User: The target is a pentapeptide repeats family protein from Carnobacteriaceae.

Target sequence: MKPIKKELPRIPKQLILADFDEIEDEAFYENCLFENCTLSNRQLDKVCFKHSRFINVTFENMTFHQLELLDVEFHKCNISNTEMIGVILHRSLLKGSKFVGCNFSEGMVLDTSFEDCFGNYSFFSYTTFKRVVFEATSLIESDFFEVKWQKLQFDQCNLDGANFMNTDLRGLDFSTSTFEKIALSFDLLKGCTINPQQSLVLVAALGVNIS

Starting minibinder: DDVRVERDGNRILVISADGEVLATARFPALDGGPDNPEGRAEQDRHFRHIASLAPERRASYARSLGEMLEARR

Predicted complex (target, then binder):
Amino acid sequence: MKPIKKELPRIPKQLILADFDEIEDEAFYENCLFENCTLSNRQLDKVCFKHSRFINVTFENMTFHQLELLDVEFHKCNISNTEMIGVILHRSLLKGSKFVGCNFSEGMVLDTSFEDCFGNYSFFSYTTFKRVVFEATSLIESDFFEVKWQKLQFDQCNLDGANFMNTDLRGLDFSTSTFEKIALSFDLLKGCTINPQQSLVLVAALGVNIS
Amino acid sequence: DDVRVERDGNRILVISADGEVLATARFPALDGGPDNPEGRAEQDRHFRHIASLAPERRASYARSLGEMLEARR
């Protein structure tokens, strides 16, 4: 599987230690380090994090509207069950992190990597991806309904039960990933790359008995 | 935004402003009633998700979801 050439997070060498104590709507954070802190039980509009790093950060019961994440890194974070519909995520990295049940739907995800993550039940429906990699990431029962994409890669991911209905699969490569079930539109399958075991899964999904 | 999302037993309904049911998604995991915490969590996740979508996308998504859940069981 060929690596995707993409932009990387632009994080300055010197970061300012910050926390969420004064966070409000339209807050703008730049060049910040958020470490070992929690943001809970808020609904926030038009917050922007830029050129910043999150280490061991937890989001609990959070809703963001019009969230912008530009040149950010999340390391060992837990943003599970966060609502961030319409998020802009550009030149970013999530590594060793959890986004179980997180809602990225109707978002724009550009030049971004998800590495060694746990994102089961996450939602990416109606999201636009450009130059995005999911690597060594669990995406069980995740949702990629009707996504638009250019250069999207799943490498060594668990996609069991994932939903790709209404998503054009031409050029998408599942061959290094795993699934025992997958939902997809067969009229959009042409040009998709799968391994031989996966071909048996797809044929069985058509109602063919395999012995 | 007058298209709404409602729960009704083991179903999620997408309903127009004049009360017409535009789409239904049945959760087979809940066919035996409410005593399935995993099935309830699944329905809750999809309910919140559908409600988060732009109103014009809710019916199309819910319809496809229902088809997927029926095929998965």

Expert: All structures and outcomes here are computed predictions, not measurements.

User: What do R45S and Y61L do to the binder?

Expert: They are predicted to be severely damaging, leaving no reliable pose. In the binder's first helix, Arg45 lies against the target's Tyr121 and Phe123. In the second, Tyr61 touches the target's Phe145 and hydrogen-bonds to Asp143. Serine has little reach and leucine lacks a hydroxyl, so either could contribute.

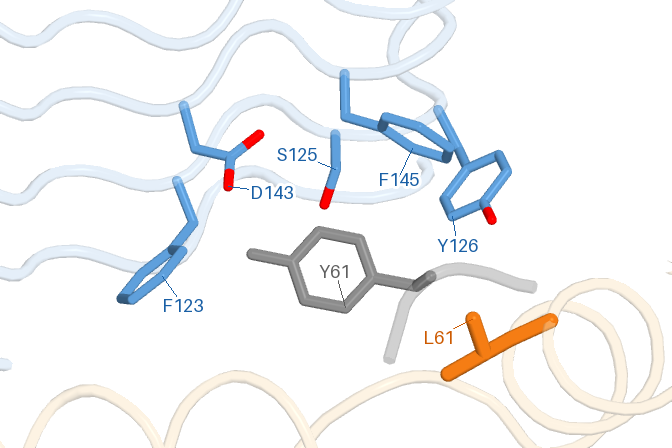
Y61L on the baseline pose near target Asp143 and Phe145, with the old side chain gray, the new one orange and target residues blue. Throughout, dashed lines are the polar contacts of just the one model drawn; the text follows the consensus of the predictions, so the two can differ.

User: What about R48S, L53A, R57Y and Y61F?

Expert: This step is also predicted to be very damaging, with no dependable placement. Binder Arg48 only grazes target Glu83, but Leu53 and Arg57 both rest against target Glu106 and Tyr126, with Arg57 forming a salt bridge to the glutamate. The changes remove that charge, shrink the leucine and strip the hydroxyl from position 61, so the cause cannot be isolated.

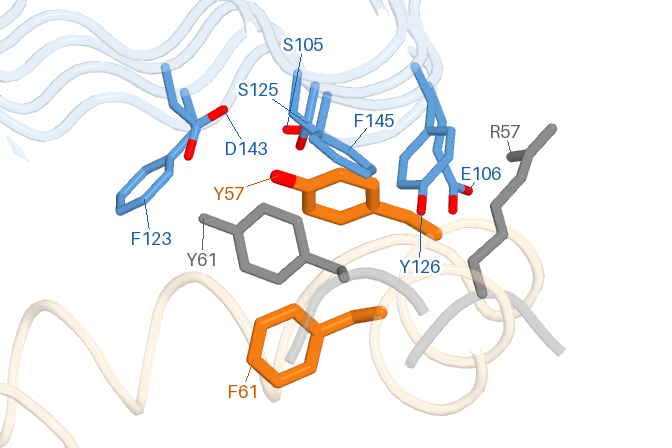
R57Y and Y61F on the baseline pose, near target Glu106, Tyr126 and Asp143.

User: And H46Q with R48P?

Expert: The pair is predicted to be highly damaging, and docking becomes uncertain. Binder His46 and Arg48 only brush target Phe123 and Glu83, so lost contacts explain little. Proline may disrupt the first helix, since it cannot donate a backbone hydrogen bond.

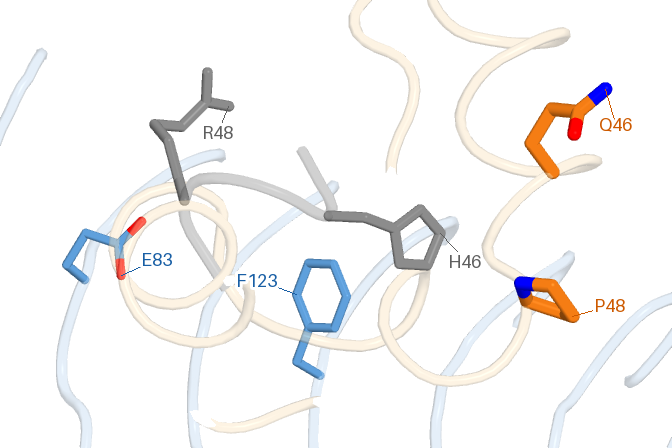
H46Q and R48P on the baseline pose, beside target Phe123 and Glu83.

User: How do L53F, A54G, R57Q and S60E fare?

Expert: They are predicted to be severely damaging, with no credible pose. In the loop between the binder's helices, Ala54 hydrogen-bonds through its backbone to target Glu106. Glycine may loosen that loop while phenylalanine crowds it. Losing Arg57 and adding Glu60 also makes the binder more negative beside an acidic surface.

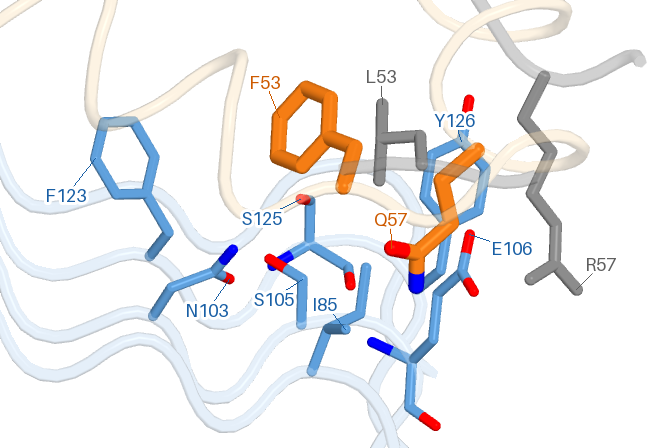
L53F and R57Q on the baseline pose, around target Glu106 and Tyr126.

User: What happens with H49A and Y61V?

Expert: The step is predicted to be very damaging, again without a trustworthy pose. Binder His49 touches target Phe123 and hydrogen-bonds to Ser125. Alanine offers no polar group, and valine probably covers less of target Phe145 than tyrosine does. The starting design remains the baseline.

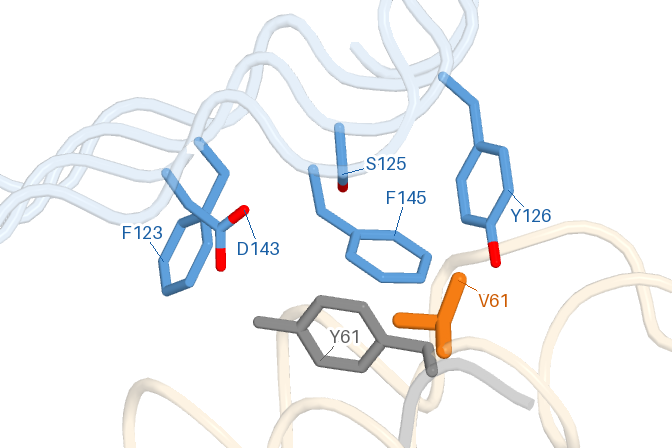
Y61V on the baseline pose, facing target Asp143 and Phe145.

User: What about H49N and E67A?

Expert: These are predicted to be advantageous and enter the baseline. Binder Asn49 keeps the contact with target Phe123 but loses the bond to Ser125. Binder Leu53 and Tyr61 now reach Phe123, while Arg45 leaves it. Position 67 has no steady contact either way. A smaller residue at 49 or less negative charge might help, but the contacts do not settle which.

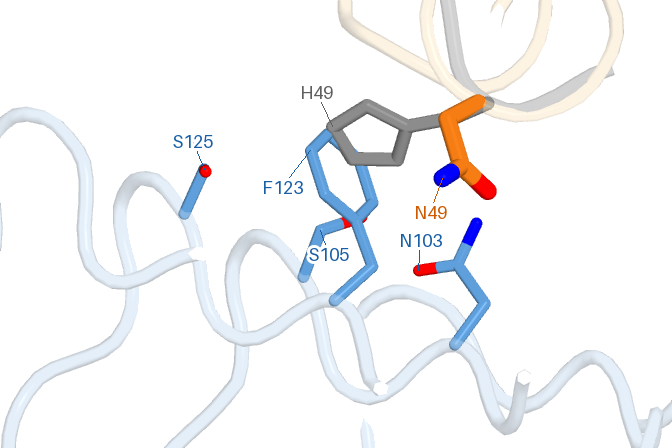
H49N among target Asn103, Ser105, Phe123 and Ser125.

User: And H46Y with M68R?

Expert: This pair is predicted to be advantageous and is carried forward. Binder Tyr46 settles against target Phe123, where histidine had no steady contact. Arg68 retains methionine's contacts with target Asn163 and Ala183 and adds Met165. Elsewhere, binder Asn49 bonds to Ser105 and Arg45 replaces Leu53 and Tyr61 on Phe123, while Arg72 loses its salt bridge to target Glu141. Both new side chains add contact, which may explain the gain.

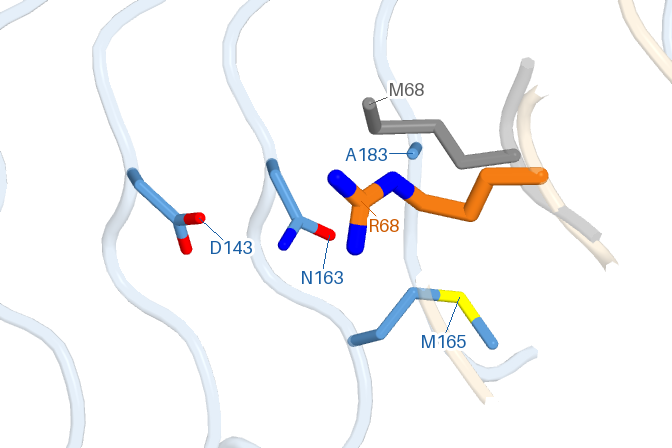
M68R near target Asp143, Asn163, Met165 and Ala183.

User: What do A54E and S60M do?

Expert: They are predicted to be strongly damaging. The pose shifts, and binder Glu54 loses the backbone bond to target Glu106, plausibly through repulsion between like charges. Met60 reaches target Glu106 and Tyr126, which serine scarcely did, but binder Arg45 leaves Phe123 and Asn49 loses its bond to Ser105.

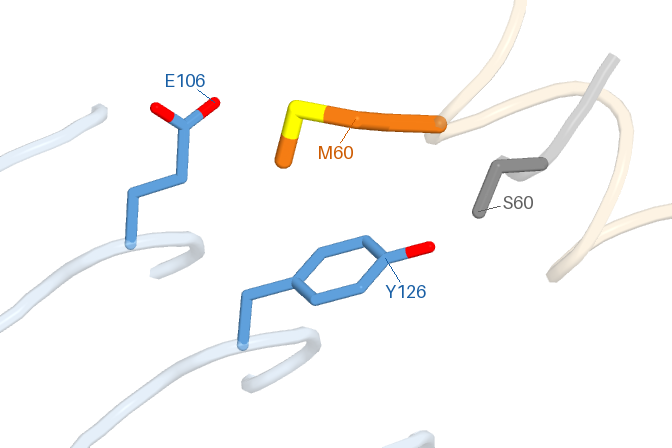
S60M near target Glu106 and Tyr126, with the old binder laid onto the new pose.

User: How about A54V and S64T?

Expert: The step is predicted to be damaging, though less drastically. Binder Val54 keeps the backbone bond and also presses against target Glu106, while Thr64 keeps serine's contact with Phe145 and adds Met165. These contacts do not explain the decline. Both residues branch close to the backbone, which might strain the loop or helix.

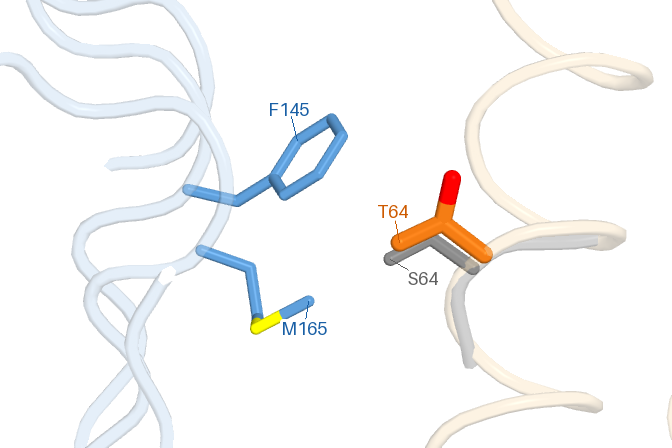
S64T beside target Phe145 and Met165.

User: What about Y46L and R57N?

Expert: Together they are predicted to be tolerated, with about the same result, so the baseline stays. Binder Leu46 loses target Phe123, but Leu53 and Tyr61 move onto it. Asn57 replaces the salt bridge to target Glu106 with a hydrogen bond and still touches Tyr126. The charge at 57 therefore seems dispensable in this setting.

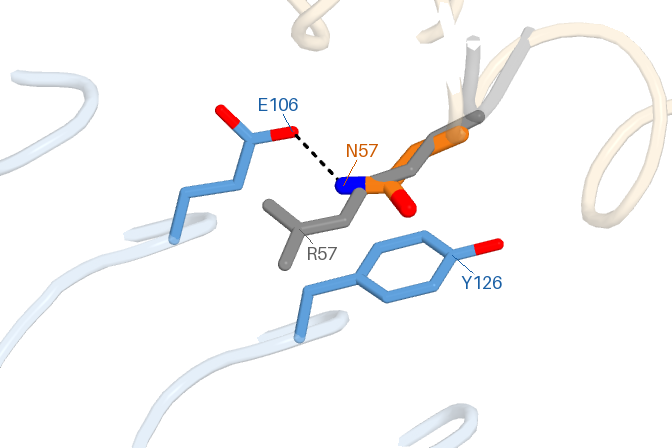
R57N next to target Glu106 and Tyr126.

User: And D31E, A54R, S60H and Y61M?

Expert: The set is predicted to be advantageous and becomes the baseline. Binder His60 lies against target Tyr126 and Phe145 and hydrogen-bonds to Glu146 and Asn166, whereas serine only grazed Tyr126. Met61 retains contact with Ser125, Tyr126 and Phe145, and binder Tyr46 takes over the bond to target Asp143. Arg54 keeps the backbone bond and sits against Glu106, where positive charge should suit. Loop position 31 makes no steady contact. His60 adds the most connections, but no change is isolated.

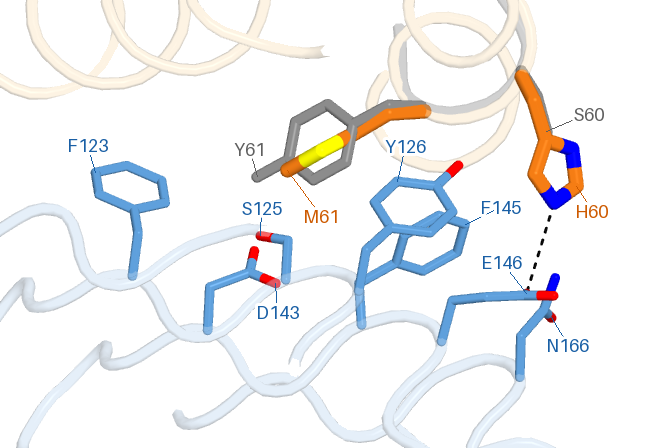
S60H and Y61M among target Tyr126, Phe145, Glu146 and Asn166.

User: What do I15V, R58L, H60R and M61Y do?

Expert: They are predicted to be severely damaging. Binder positions 15 and 58 have no steady target contact. Arg60 forms a salt bridge with target Glu146 but gives up histidine's aromatic contacts and its bond to Asn166. Tyr61 bonds to Asp143 again, yet the pose shifts, taking binder Arg45 off target Tyr121 and Phe123. The salt bridge appears insufficient to offset the lost packing.

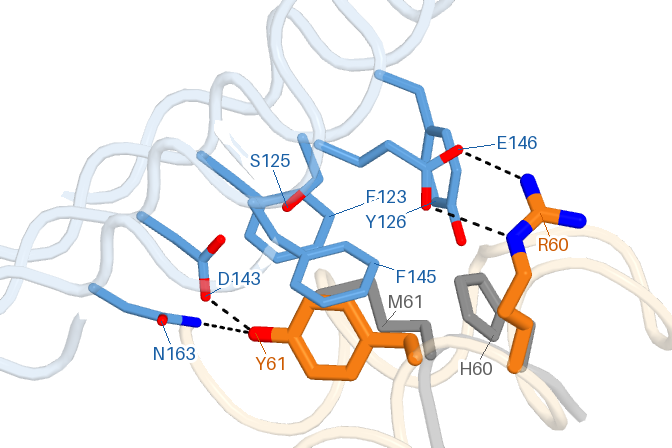
H60R and M61Y near target Asp143, Phe145 and Glu146.

User: How do N49K and M61Q fare?

Expert: The pair is predicted to be very damaging. Binder Lys49 trades asparagine's bonds with target Asn103 and Ser105 for a bond to Ser125 and a salt bridge to Asp143. Binder Tyr46 loses Asp143, perhaps displaced by the lysine. The more polar Gln61 keeps Phe145 but lets go of Ser125 and Tyr126.

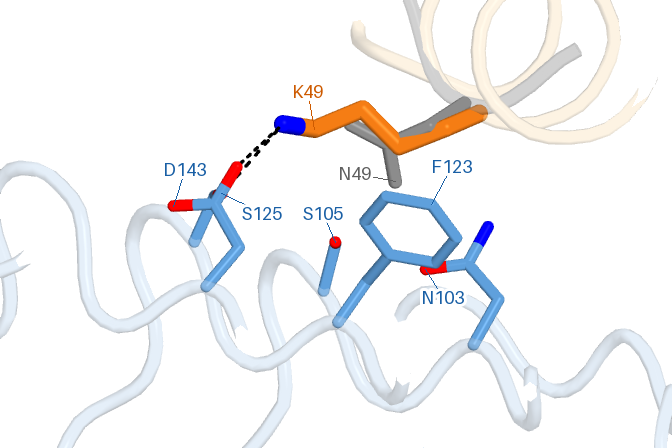
N49K among target Asn103, Ser105, Ser125 and Asp143.

User: What about R45Q, R48Q, R54K and R57W?

Expert: These are predicted to be highly damaging, leaving no reliable pose. Binder Arg45 and Arg57 form salt bridges with target Glu141 and Glu106 in the baseline, and neither replacement can. Lys54 conserves its charge, but three positive charges go overall, and tryptophan may be too bulky beside target Tyr126.

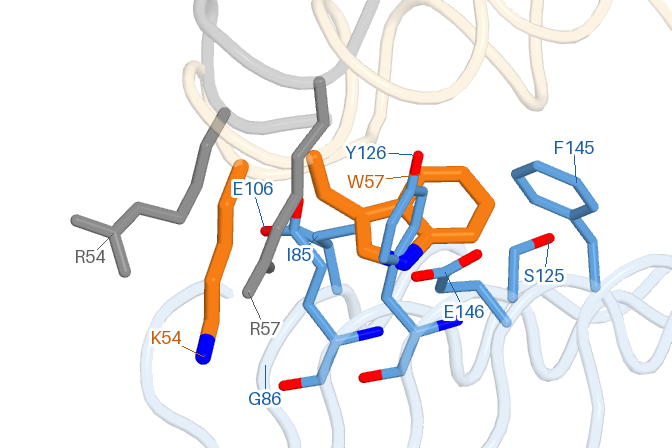
R54K and R57W on the baseline pose, near target Glu106 and Tyr126.

User: And R45L with R48Q?

Expert: This too is predicted to be severely damaging, with uncertain docking. Leucine at binder position 45 could offer hydrophobic contact with target Tyr121 and Phe123, but cannot pair with Glu141. Arg45 seems the likelier loss, since Arg48 only skims target Glu83, although every step altering either arginine fares badly.

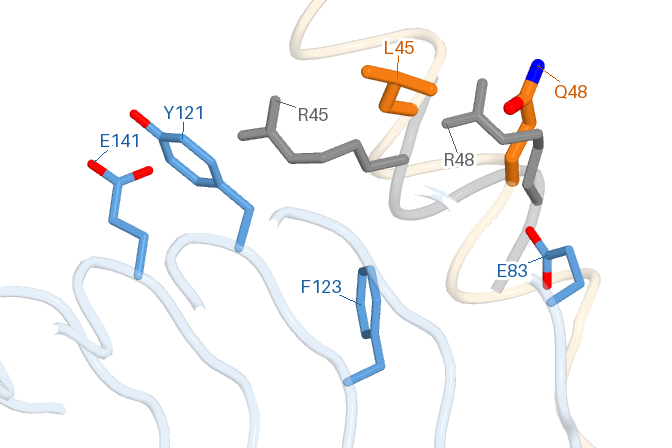
R45L and R48Q on the baseline pose, near target Glu83, Tyr121, Phe123 and Glu141.

User: What happens with R54F and M61R?

Expert: They are predicted to be very damaging, and no dependable pose emerges. Binder Phe54 removes a positive charge beside target Glu106, while Arg61 puts one where methionine nestles against target Tyr126 and Phe145. Either mismatch could be responsible.

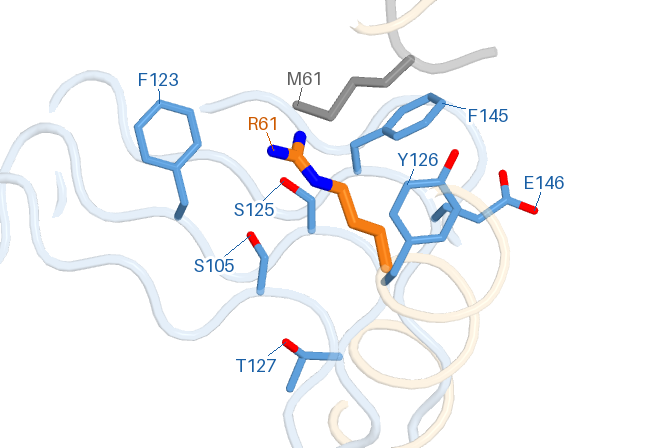
M61R on the baseline pose, near target Ser125, Tyr126 and Phe145.

User: Which design is best overall, and what does this target want?

Expert: The best carries D31E, H46Y, H49N, A54R, S60H, Y61M, E67A and M68R. It is predicted to be far better than the start, with a confidently modelled interface.

Final sequence: DDVRVERDGNRILVISADGEVLATARFPALEGGPDNPEGRAEQDRYFRNIASLRPERRAHMARSLGARLEARR

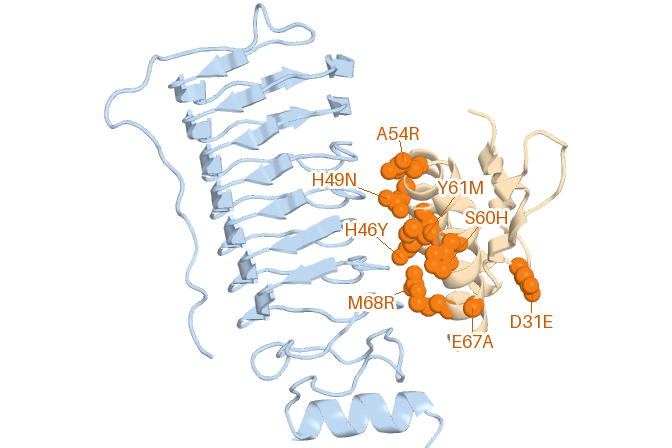
The final complex, with the target pale blue, the binder pale orange and the changed side chains as orange spheres.

The predictions favor covering the target's exposed aromatic rings while pairing with the polar and acidic residues around them. In the binder's first helix, that means Arg45 against Tyr121, Phe123 and Glu141, Tyr46 against Phe123 and Asp143, and compact hydrogen-bonding residues at 49 and 52 facing Asn103. Binder Leu53, Arg54 and Arg57 surround target Glu106, though asparagine can serve at 57. In the second helix, His60, Met61 and a small Ser64 cover target Phe145, with the histidine also bonding to Glu146 and Asn166, while Arg68 pairs with Asp143.

The predictions disfavor acidic side chains near target Glu106, proline in the binder's first helix, loss of its Arg45 or Arg48, and glutamine or arginine at 61. Because the changes come in groups, these preferences remain inferences.